# Designing a minibinder against a clostridial acetyltransferase

The chemical problem at this site on an acetyltransferase from Clostridia is how to cover two kinds of surface at once. An exposed strand offers backbone groups for hydrogen bonding, while the adjoining loop mixes prolines and greasy side chains with polar residues. A 72-residue minibinder has to complement both while keeping its own fold. All structures and binding effects described here came from computation, not measurement.

Target sequence: MVLTPPVYFDHGDRISFGKHFYANTDLTILDENYVTFGDNVFLAPHVSIYTAGHPIDKDVRNLELEYAKAVTIGDNVWIGGNVVINPGVTIGSDVVIDSGSVVVKDIPSHVVAGGNPCHVIRQITDKDKNNWHTQLKEYEDDIEK

Starting binder: MEELILQFPGGEIVMNYDPDDVEGAEIDVKFKSLSDGRKALVWLKKLARQFKSYQKLLNHMVKALEEYLAAN

Here is the predicted structure of the unmutated complex.
């Protein structure tokens, strides 16, 4: 696990990390409920994960009530910078979340997603695999000289 | 064995530990300057207070960084 302080955890006892977890600077987790990361999760700078919220109804909210809903993130997920993940969201596996996104609903596996509100932009496919394996080979050929 | 790495400006702290025997952890401290190490200690202590699940591991890192700073 790699962390890059500053980091803020509200409780610090309700977060589960998979293997090879990496977070760049300024990670914030409000873990009023559980936050679970799978394996190979990479967080860019300034990612915020909230498990707590307040009722939308003003009269209920003014009773100083909170709710807490768990957040789950699967395996092989890259979360861009300045992404906010809201309470109760499940993000699947093999997912890229574009920088600046606000995730308010579940994100399926094998997608690139982004925006506010965050939505599926496209599927991750063998075209992506082939493109990046070609770039990897070009890089490897370059450094061998 | 598990690995915990904290990356700071000017250096890092790498801890290799067995989850079933955290007292036997190996901790490597590297900083370009003592000033960078002292700044990192401030953040490490803050993290040790708030990251309760890892607090014992992080307190071992605090001691290791304090020893590094005292020896150099």
């Amino acid at each position: 696990m790699v962390l890059t302080p500053p980091v803020y955890f509200d409780h610090g006892d309700r977060i589960s990390f998979g293997k090879h977890f990496y977070a760049n600077t300024d990670l914030t987790i409000l873990d009023e409920n559980y936050v679970t990361f799978g394996d190979n999760v990479f967080l860019a700078p300034h990612v915020s994960i909230y498990t707590a919220g307040h009722p939308i109804d003003k009269d209920v909210r003014n009773l100083e009530l909170e709710y807490a809903k768990a957040v789950t993130i699967g395996d092989n997920v890259w979360i861009g910078g300045n992404v906010v993940i809201n309470p109760g969201v499940t993000i699947g596996s093999d997912v890229v979340i574009d920088s600046g996104s606000v995730v308010v609903k579940d994100i399926p596996s094998h997608v690139v997603a982004g925006g506010n509100p965050c939505h599926v932009i496209r599927q991750i496919t063998d075209k992506d695999k082939n493109n990046w394996h070609t770039q990897l080979k070009e890089y490897e050929d370059d450094i061998e000289k | 064995m598990e690995e915990l790495i904290l990356q700071f400006p000017g250096g890092e702290i790498v801890m290799n530990y067995d989850p079933d025997d955290v007292e036997g952890a190996e901790i490597d401290v590297k900083f370009k300057s003592l000033s960078d190490g002292r700044k990192a200690l401030v953040w490490l202590k803050k993290l040790a207070r708030q990251f309760k699940s890892y607090q014992k591991l992080l307190n071992h890192m605090v001691k290791a960084l304090e020893e590094y700073l005292a020896a150099n």

In the starting model, the binder's first strand paired with target M1 to L3. Its first helix lay along target P5 to F9, and the following loop reached target H11 to D13, as well as a hydrophobic patch around F17. Each variant was made from the best design so far and compared with it. All mutations are in the binder.

## 1. L4W+F51W

Binder L4, in the first strand, rested against target M1, and loop residue F51 sat among target M1, L3, F9 and F17. With tryptophan at both positions, the modelled interface deteriorated sharply, and the binder could not be placed reliably. The larger rings may have crowded the area around target M1, although neither can be blamed individually.

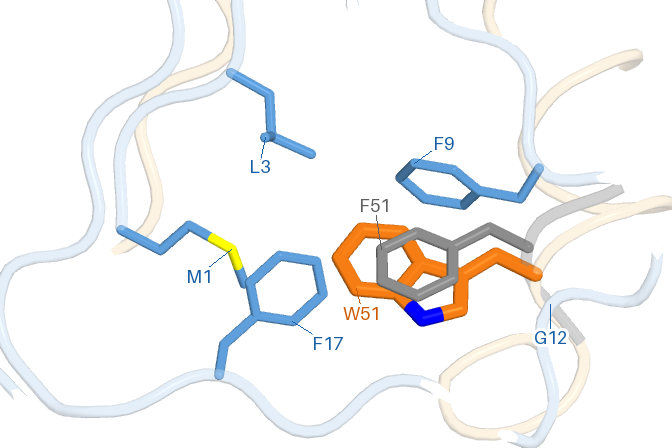
F51W is shown with target M1, L3, F9, G12 and F17, with the old side chain gray, the new one orange and target residues blue. In every panel, a dashed line is a polar contact in that particular model; some don't hold up in repeat predictions, and the text doesn't count them.

## 2. L6S

Strand residue L6 made a hydrophobic contact with target L3. The serine variant underperformed badly in silico and gave no dependable binding geometry. Serine is short and polar, so it probably left uncovered the surface that leucine had buried.

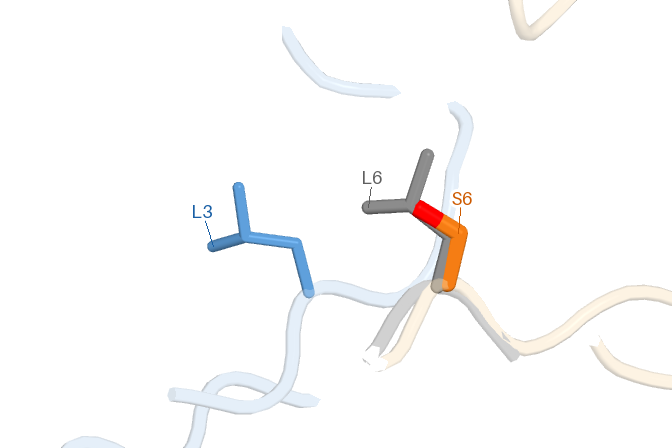
L6S is shown beside target L3.

## 3. F8Y

Further along the strand, the ring of binder F8 lay against target P5. Adding a hydroxyl caused a large deterioration in the modelled interface, leaving the binder's position uncertain. Aromatic rings generally suit proline, so the hydroxyl may have lacked room or a hydrogen-bonding partner.

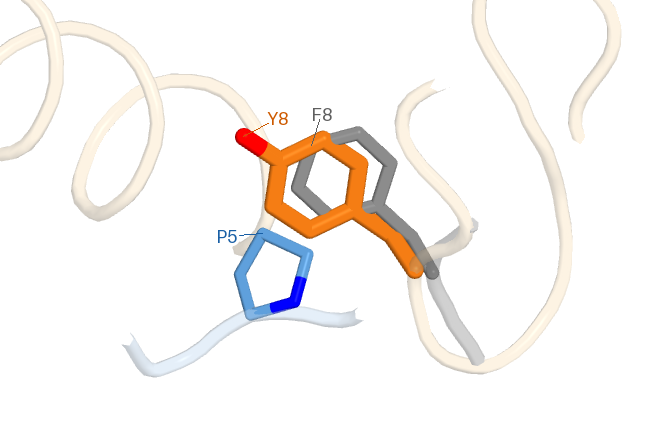
F8Y is shown next to target P5.

## 4. E3V

Binder E3 formed a backbone hydrogen bond with target M1 in the strand pairing. Valine underperformed in silico. The bond survived, but elsewhere binder W43 lost contact with target P5. Valine usually suits strands, and these contacts leave the cause unclear.

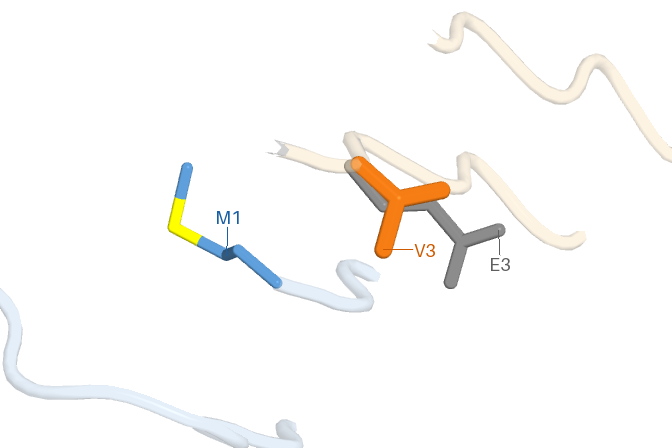
E3V is shown alongside target M1.

## 5. Q50M+S53P

Helix residue Q50 hydrogen-bonded to the backbone of target V7 and F9 and leaned on Y8, while loop residue S53 hydrogen-bonded to the backbone of target G12. The modelled interface deteriorated severely, and no trustworthy complex emerged. Methionine lacks glutamine's amide, and proline has neither a hydroxyl nor a backbone NH, so either mutation could have removed a polar anchor.

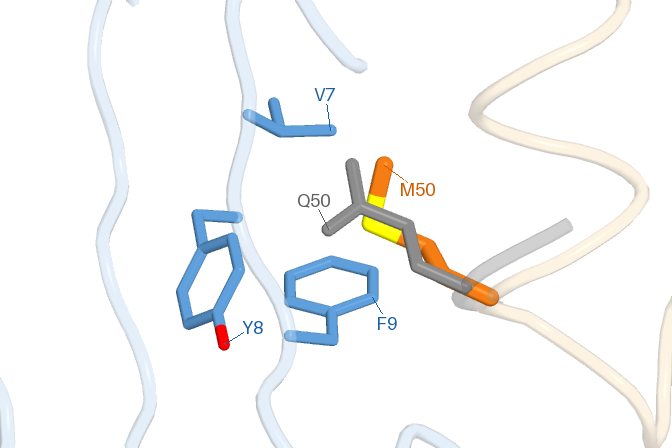
Q50M is shown with target V7, Y8 and F9.

## 6. K46R

K46, in the binder's first helix, had no persistent contact with the target. Arginine outperformed it in silico, and this variant became the best design so far. R46 formed no lasting contact either, so the contacts do not explain the gain. An effect on helix stability or local electrostatics is possible.

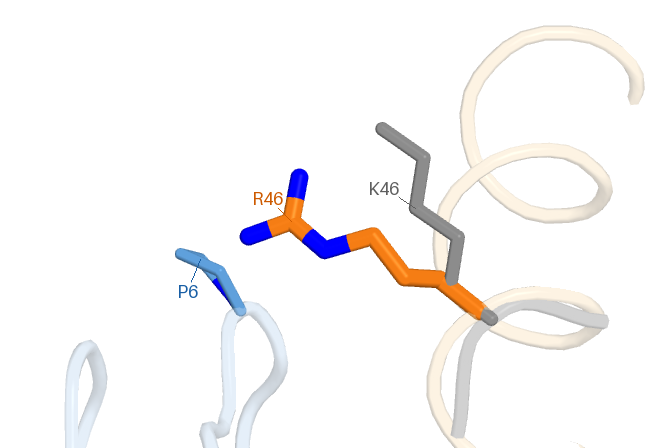
K46R is shown near target P6.

## 7. L6A

This mutation trimmed the binder leucine that touched target L3 down to a methyl group. The modelled interface deteriorated greatly, with no well-defined placement of the binder. Since alanine is nonpolar and fared poorly just as serine had, lost hydrophobic bulk was the likelier problem in both cases.

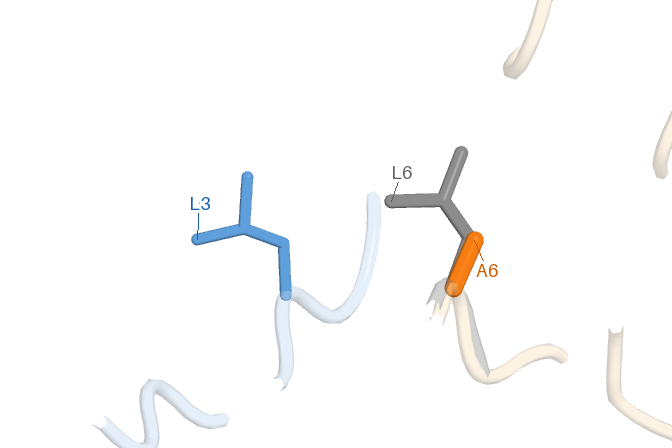
L6A is shown with target L3.

## 8. Q7N

Strand residue Q7 touched target V2 and shared a backbone hydrogen bond with target L3. Asparagine performed about equally in silico and was not carried forward. It kept the bond and contacted target T4 in place of V2. The shorter amide apparently traded one contact for a comparable one.

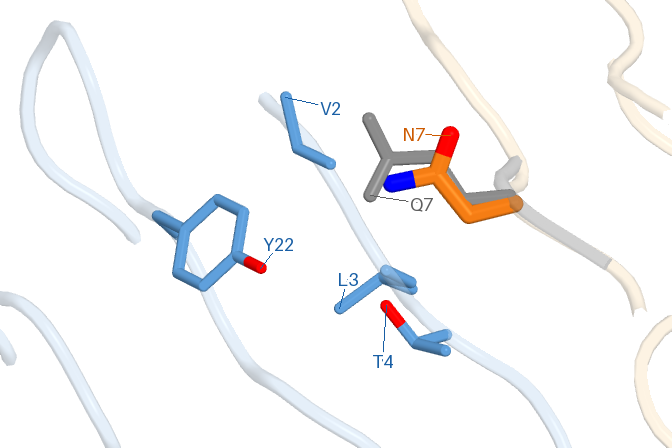
Q7N is shown among target V2, L3, T4 and Y22.

## 9. F51P

The ring of binder F51 occupied the patch formed by target M1, L3, F9 and F17. Proline underperformed by a wide margin in silico, and the binding geometry became unreliable. It probably could not fill the same space, and its constrained backbone may also have bent the loop that reached target G12.

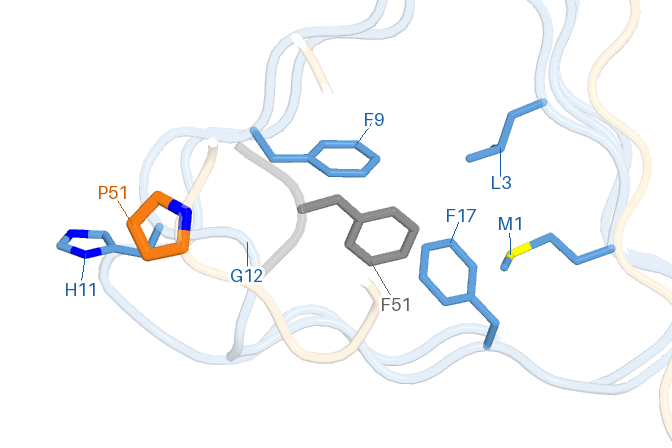
F51P is shown with target M1, L3, F9, H11, G12 and F17, with the variant overlaid on the earlier design's pose.

## 10. Q50L+F51W

Binder Q50 lay against target Y8 and hydrogen-bonded to the backbone of F9, while neighbouring F51 covered the hydrophobic patch. Changing both brought a steep deterioration in the modelled interface, with no credible docked arrangement. Leucine cannot make that side-chain bond, and tryptophan may have been too large. Each position was also changed in an earlier unsuccessful pair, but their effects were not separated here.

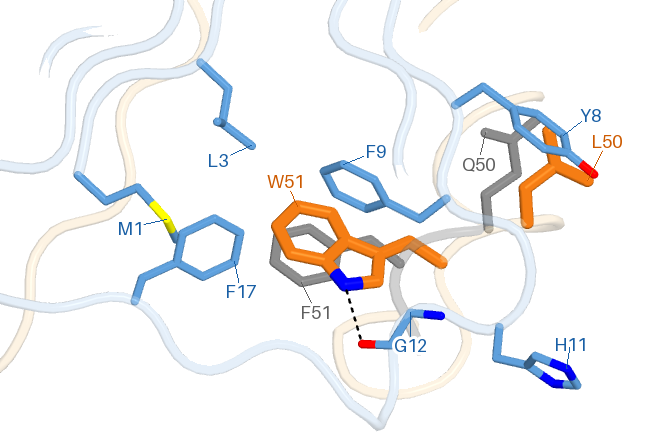
Q50L+F51W is shown with target M1, L3, Y8, F9, H11, G12 and F17.

## 11. F8N+Y54F

Binder F8 met target P5, and loop residue Y54 rested on target M1. This pair heavily underperformed in silico, and the model gave no firm position for the binder. Replacing the ring at position 8 with a small amide was a plausible cause, though the missing hydroxyl at position 54 could also have mattered.

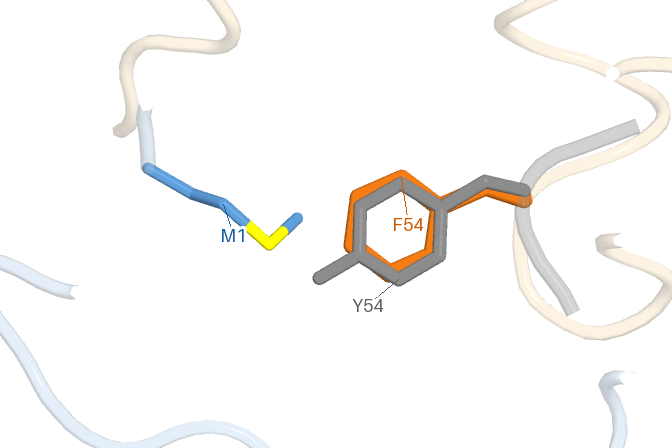
Y54F is shown beside target M1.

## 12. L34V+M61A

L34 in the binder's first helix and M61 in its second had no sustained contact with the target. With smaller residues at both, the modelled interface improved, and the pair joined K46R in the best design so far. Neither new residue engaged the target, but binder L4 gained a contact with target L3. Repacking within the binder may have seated its strand better, though the credit cannot be assigned to either mutation.

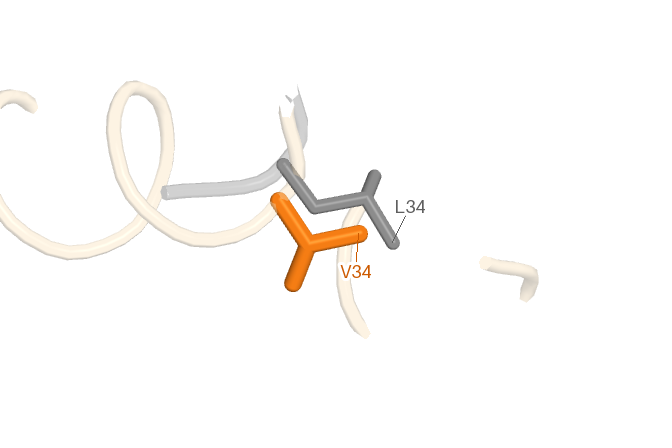
L34V is shown with no target residue close enough to be drawn.

## 13. F8Y

Tyrosine was tried again in the updated binder, where F8 still lay against target P5. It underperformed substantially in silico. This time the complex could be interpreted, and Y8 of the binder kept the contact with P5. Touching the proline was evidently not enough, consistent with a poorly accommodated hydroxyl.

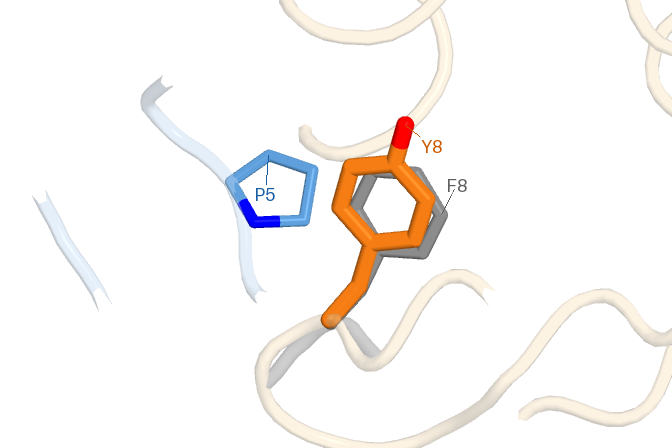
F8Y is shown with target P5.

## 14. L47I

Binder L47, in the first helix, contacted target V7. On changing it to isoleucine, the modelled interface deteriorated drastically, even though I47 touched both V7 and P5. Isoleucine branches next to the backbone and suits helices less well, which may have disturbed the fit despite the added contact.

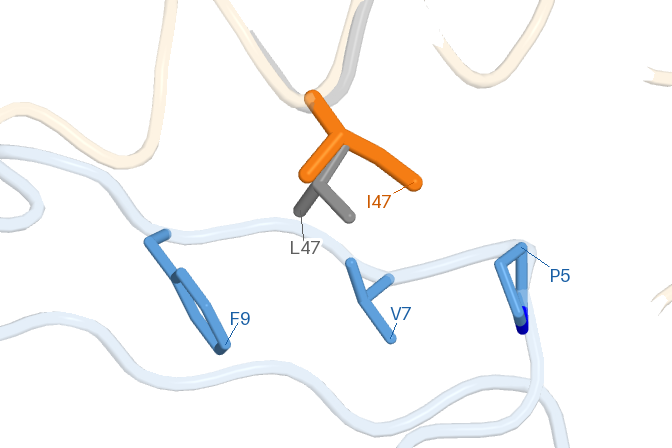
L47I is shown with target P5, V7 and F9.

## 15. L6M+R46P

Binder L6 sat against target L3, while R46 only grazed target V7 and Y8 in the current model. The double variant greatly underperformed in silico. M6 reached target L3 and P5, P46 made no lasting contact, and binder L47 picked up target F9. A proline disrupting the helix was the natural suspect, but methionine was never tested alone at position 6.

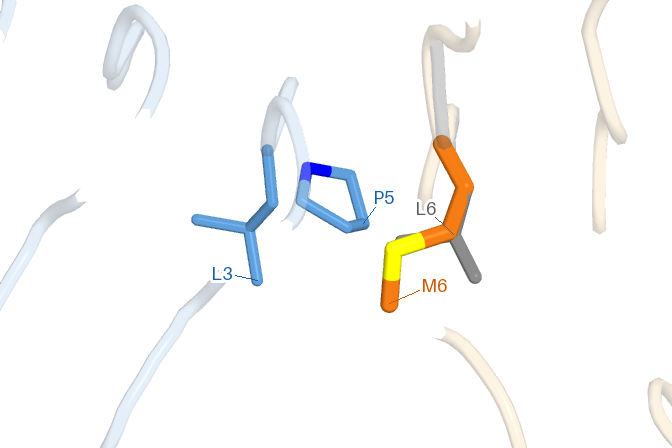
L6M is shown next to target L3 and P5.

## 16. K52F

Loop residue K52 lay along target H11 and D13 and made a backbone hydrogen bond with G12. Phenylalanine produced a major deterioration in the modelled interface. It retained the bond and the D13 contact but lost H11. A flexible, positively charged chain probably suited this polar, acidic turn better than a rigid hydrophobic ring.

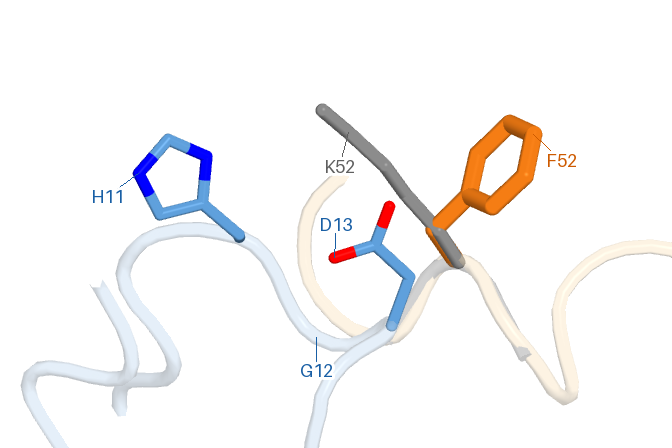
K52F is shown with target H11, G12 and D13.

## 17. F51Y

Binder F51 now touched target G12 as well as M1, L3, F9 and F17. Tyrosine underperformed severely in silico. It kept the hydrophobic neighbours but lost G12. Burying a hydroxyl in this greasy patch was probably costly, and together with the proline result it suggested a need for a full-sized, nonpolar ring.

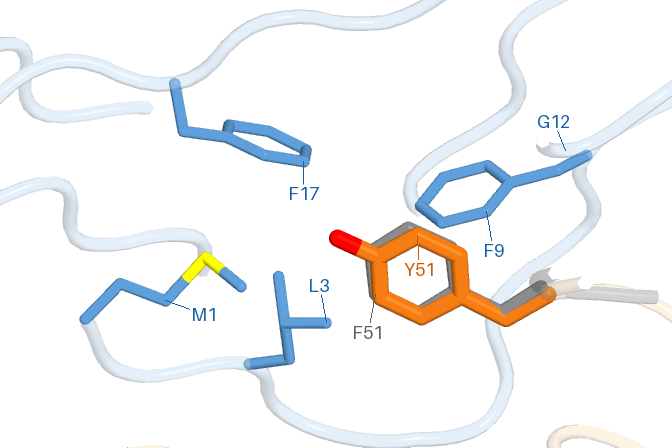
F51Y is shown among target M1, L3, F9, G12 and F17.

## 18. F8M

Here the binder ring lying on target P5 was replaced by a flexible, nonpolar chain. The modelled interface deteriorated, though less than it had with tyrosine. M8 still touched P5, and binder L47 gained a contact with target F9. Methionine likely preserved the hydrophobic character without matching phenylalanine's flat shape.

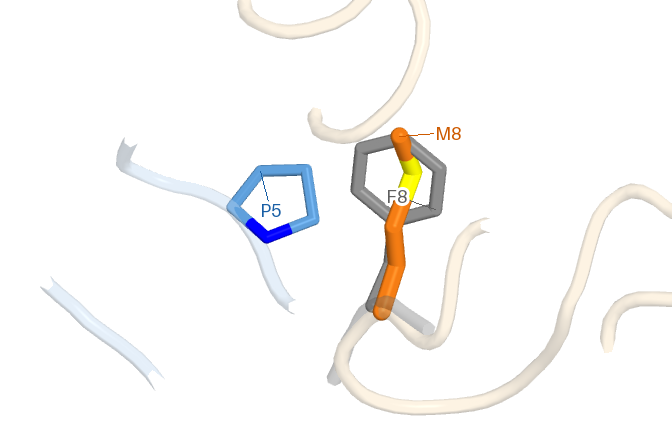
F8M is shown beside target P5.

## 19. W43E

W43, in the binder's first helix, by now only brushed target P5 and P6. The glutamate variant outperformed the best design so far in silico and was kept. E43 settled against target P6. The bulky ring may have contributed little, whereas glutamate could offer its methylenes to the proline and leave its charge in solvent.

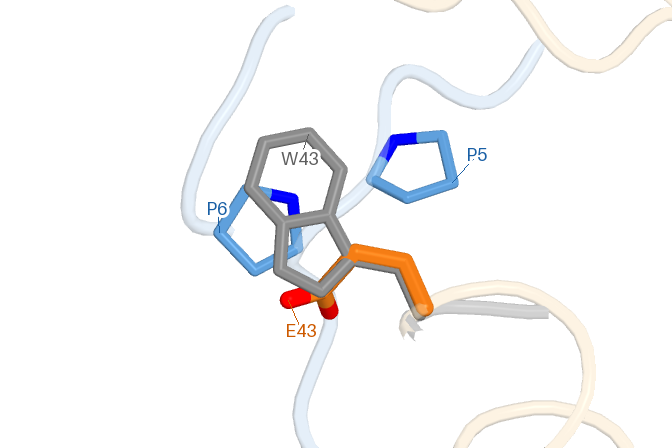
W43E is shown with target P5 and P6.

## The best design and what the target wants

The best design overall carried L34V+W43E+K46R+M61A. It far outperformed the starting binder in silico, and its interface was predicted with confidence.

Final binder: MEELILQFPGGEIVMNYDPDDVEGAEIDVKFKSVSDGRKALVELKRLARQFKSYQKLLNHAVKALEEYLAAN

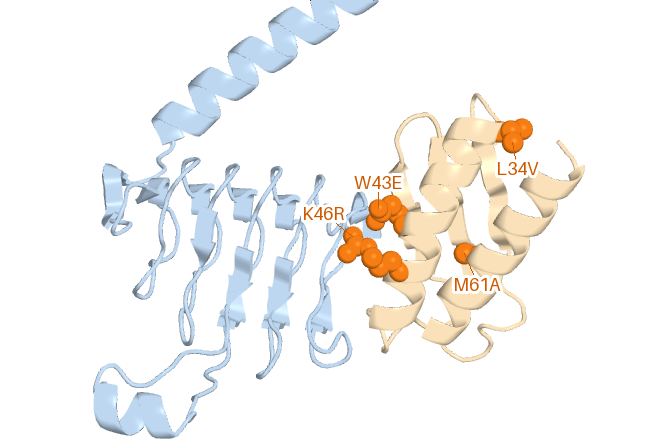
The whole final complex is shown with the target pale blue, the binder pale orange and the side chains that differ from the start as orange spheres.

The predictions favor keeping the backbone pairing between binder E3, I5 and Q7 and target M1 to L3, supported by hydrophobic side chains. Leucine is preferred at binder position 6 against target L3, and at 47 against V7. Phenylalanine is preferred at 8 against target P5, and at 51 in the patch of M1, L3, F9 and F17. Binder L4 and Y54 also cover target M1, although neither was tested alone.

Along the target's loop, the models favor lysine at binder position 52, beside target H11 and D13. Binder Q50 and S53 supply hydrogen bonds to the target backbone and look worth keeping, with the caveat that they were only changed in pairs. Position 7 tolerates either amide. The predicted gains came from the margins and from within the binder: glutamate at 43, arginine at 46, and smaller residues at 34 and 61 together.

The predictions argue against small residues at binder position 6, tyrosine at 8 or 51, proline at 51, isoleucine at 47 and phenylalanine at 52, and less strongly against valine at 3 or methionine at 8. They favor close-fitting, nonpolar side chains on the target's greasy surfaces, with polar groups where its backbone and charged loop are exposed.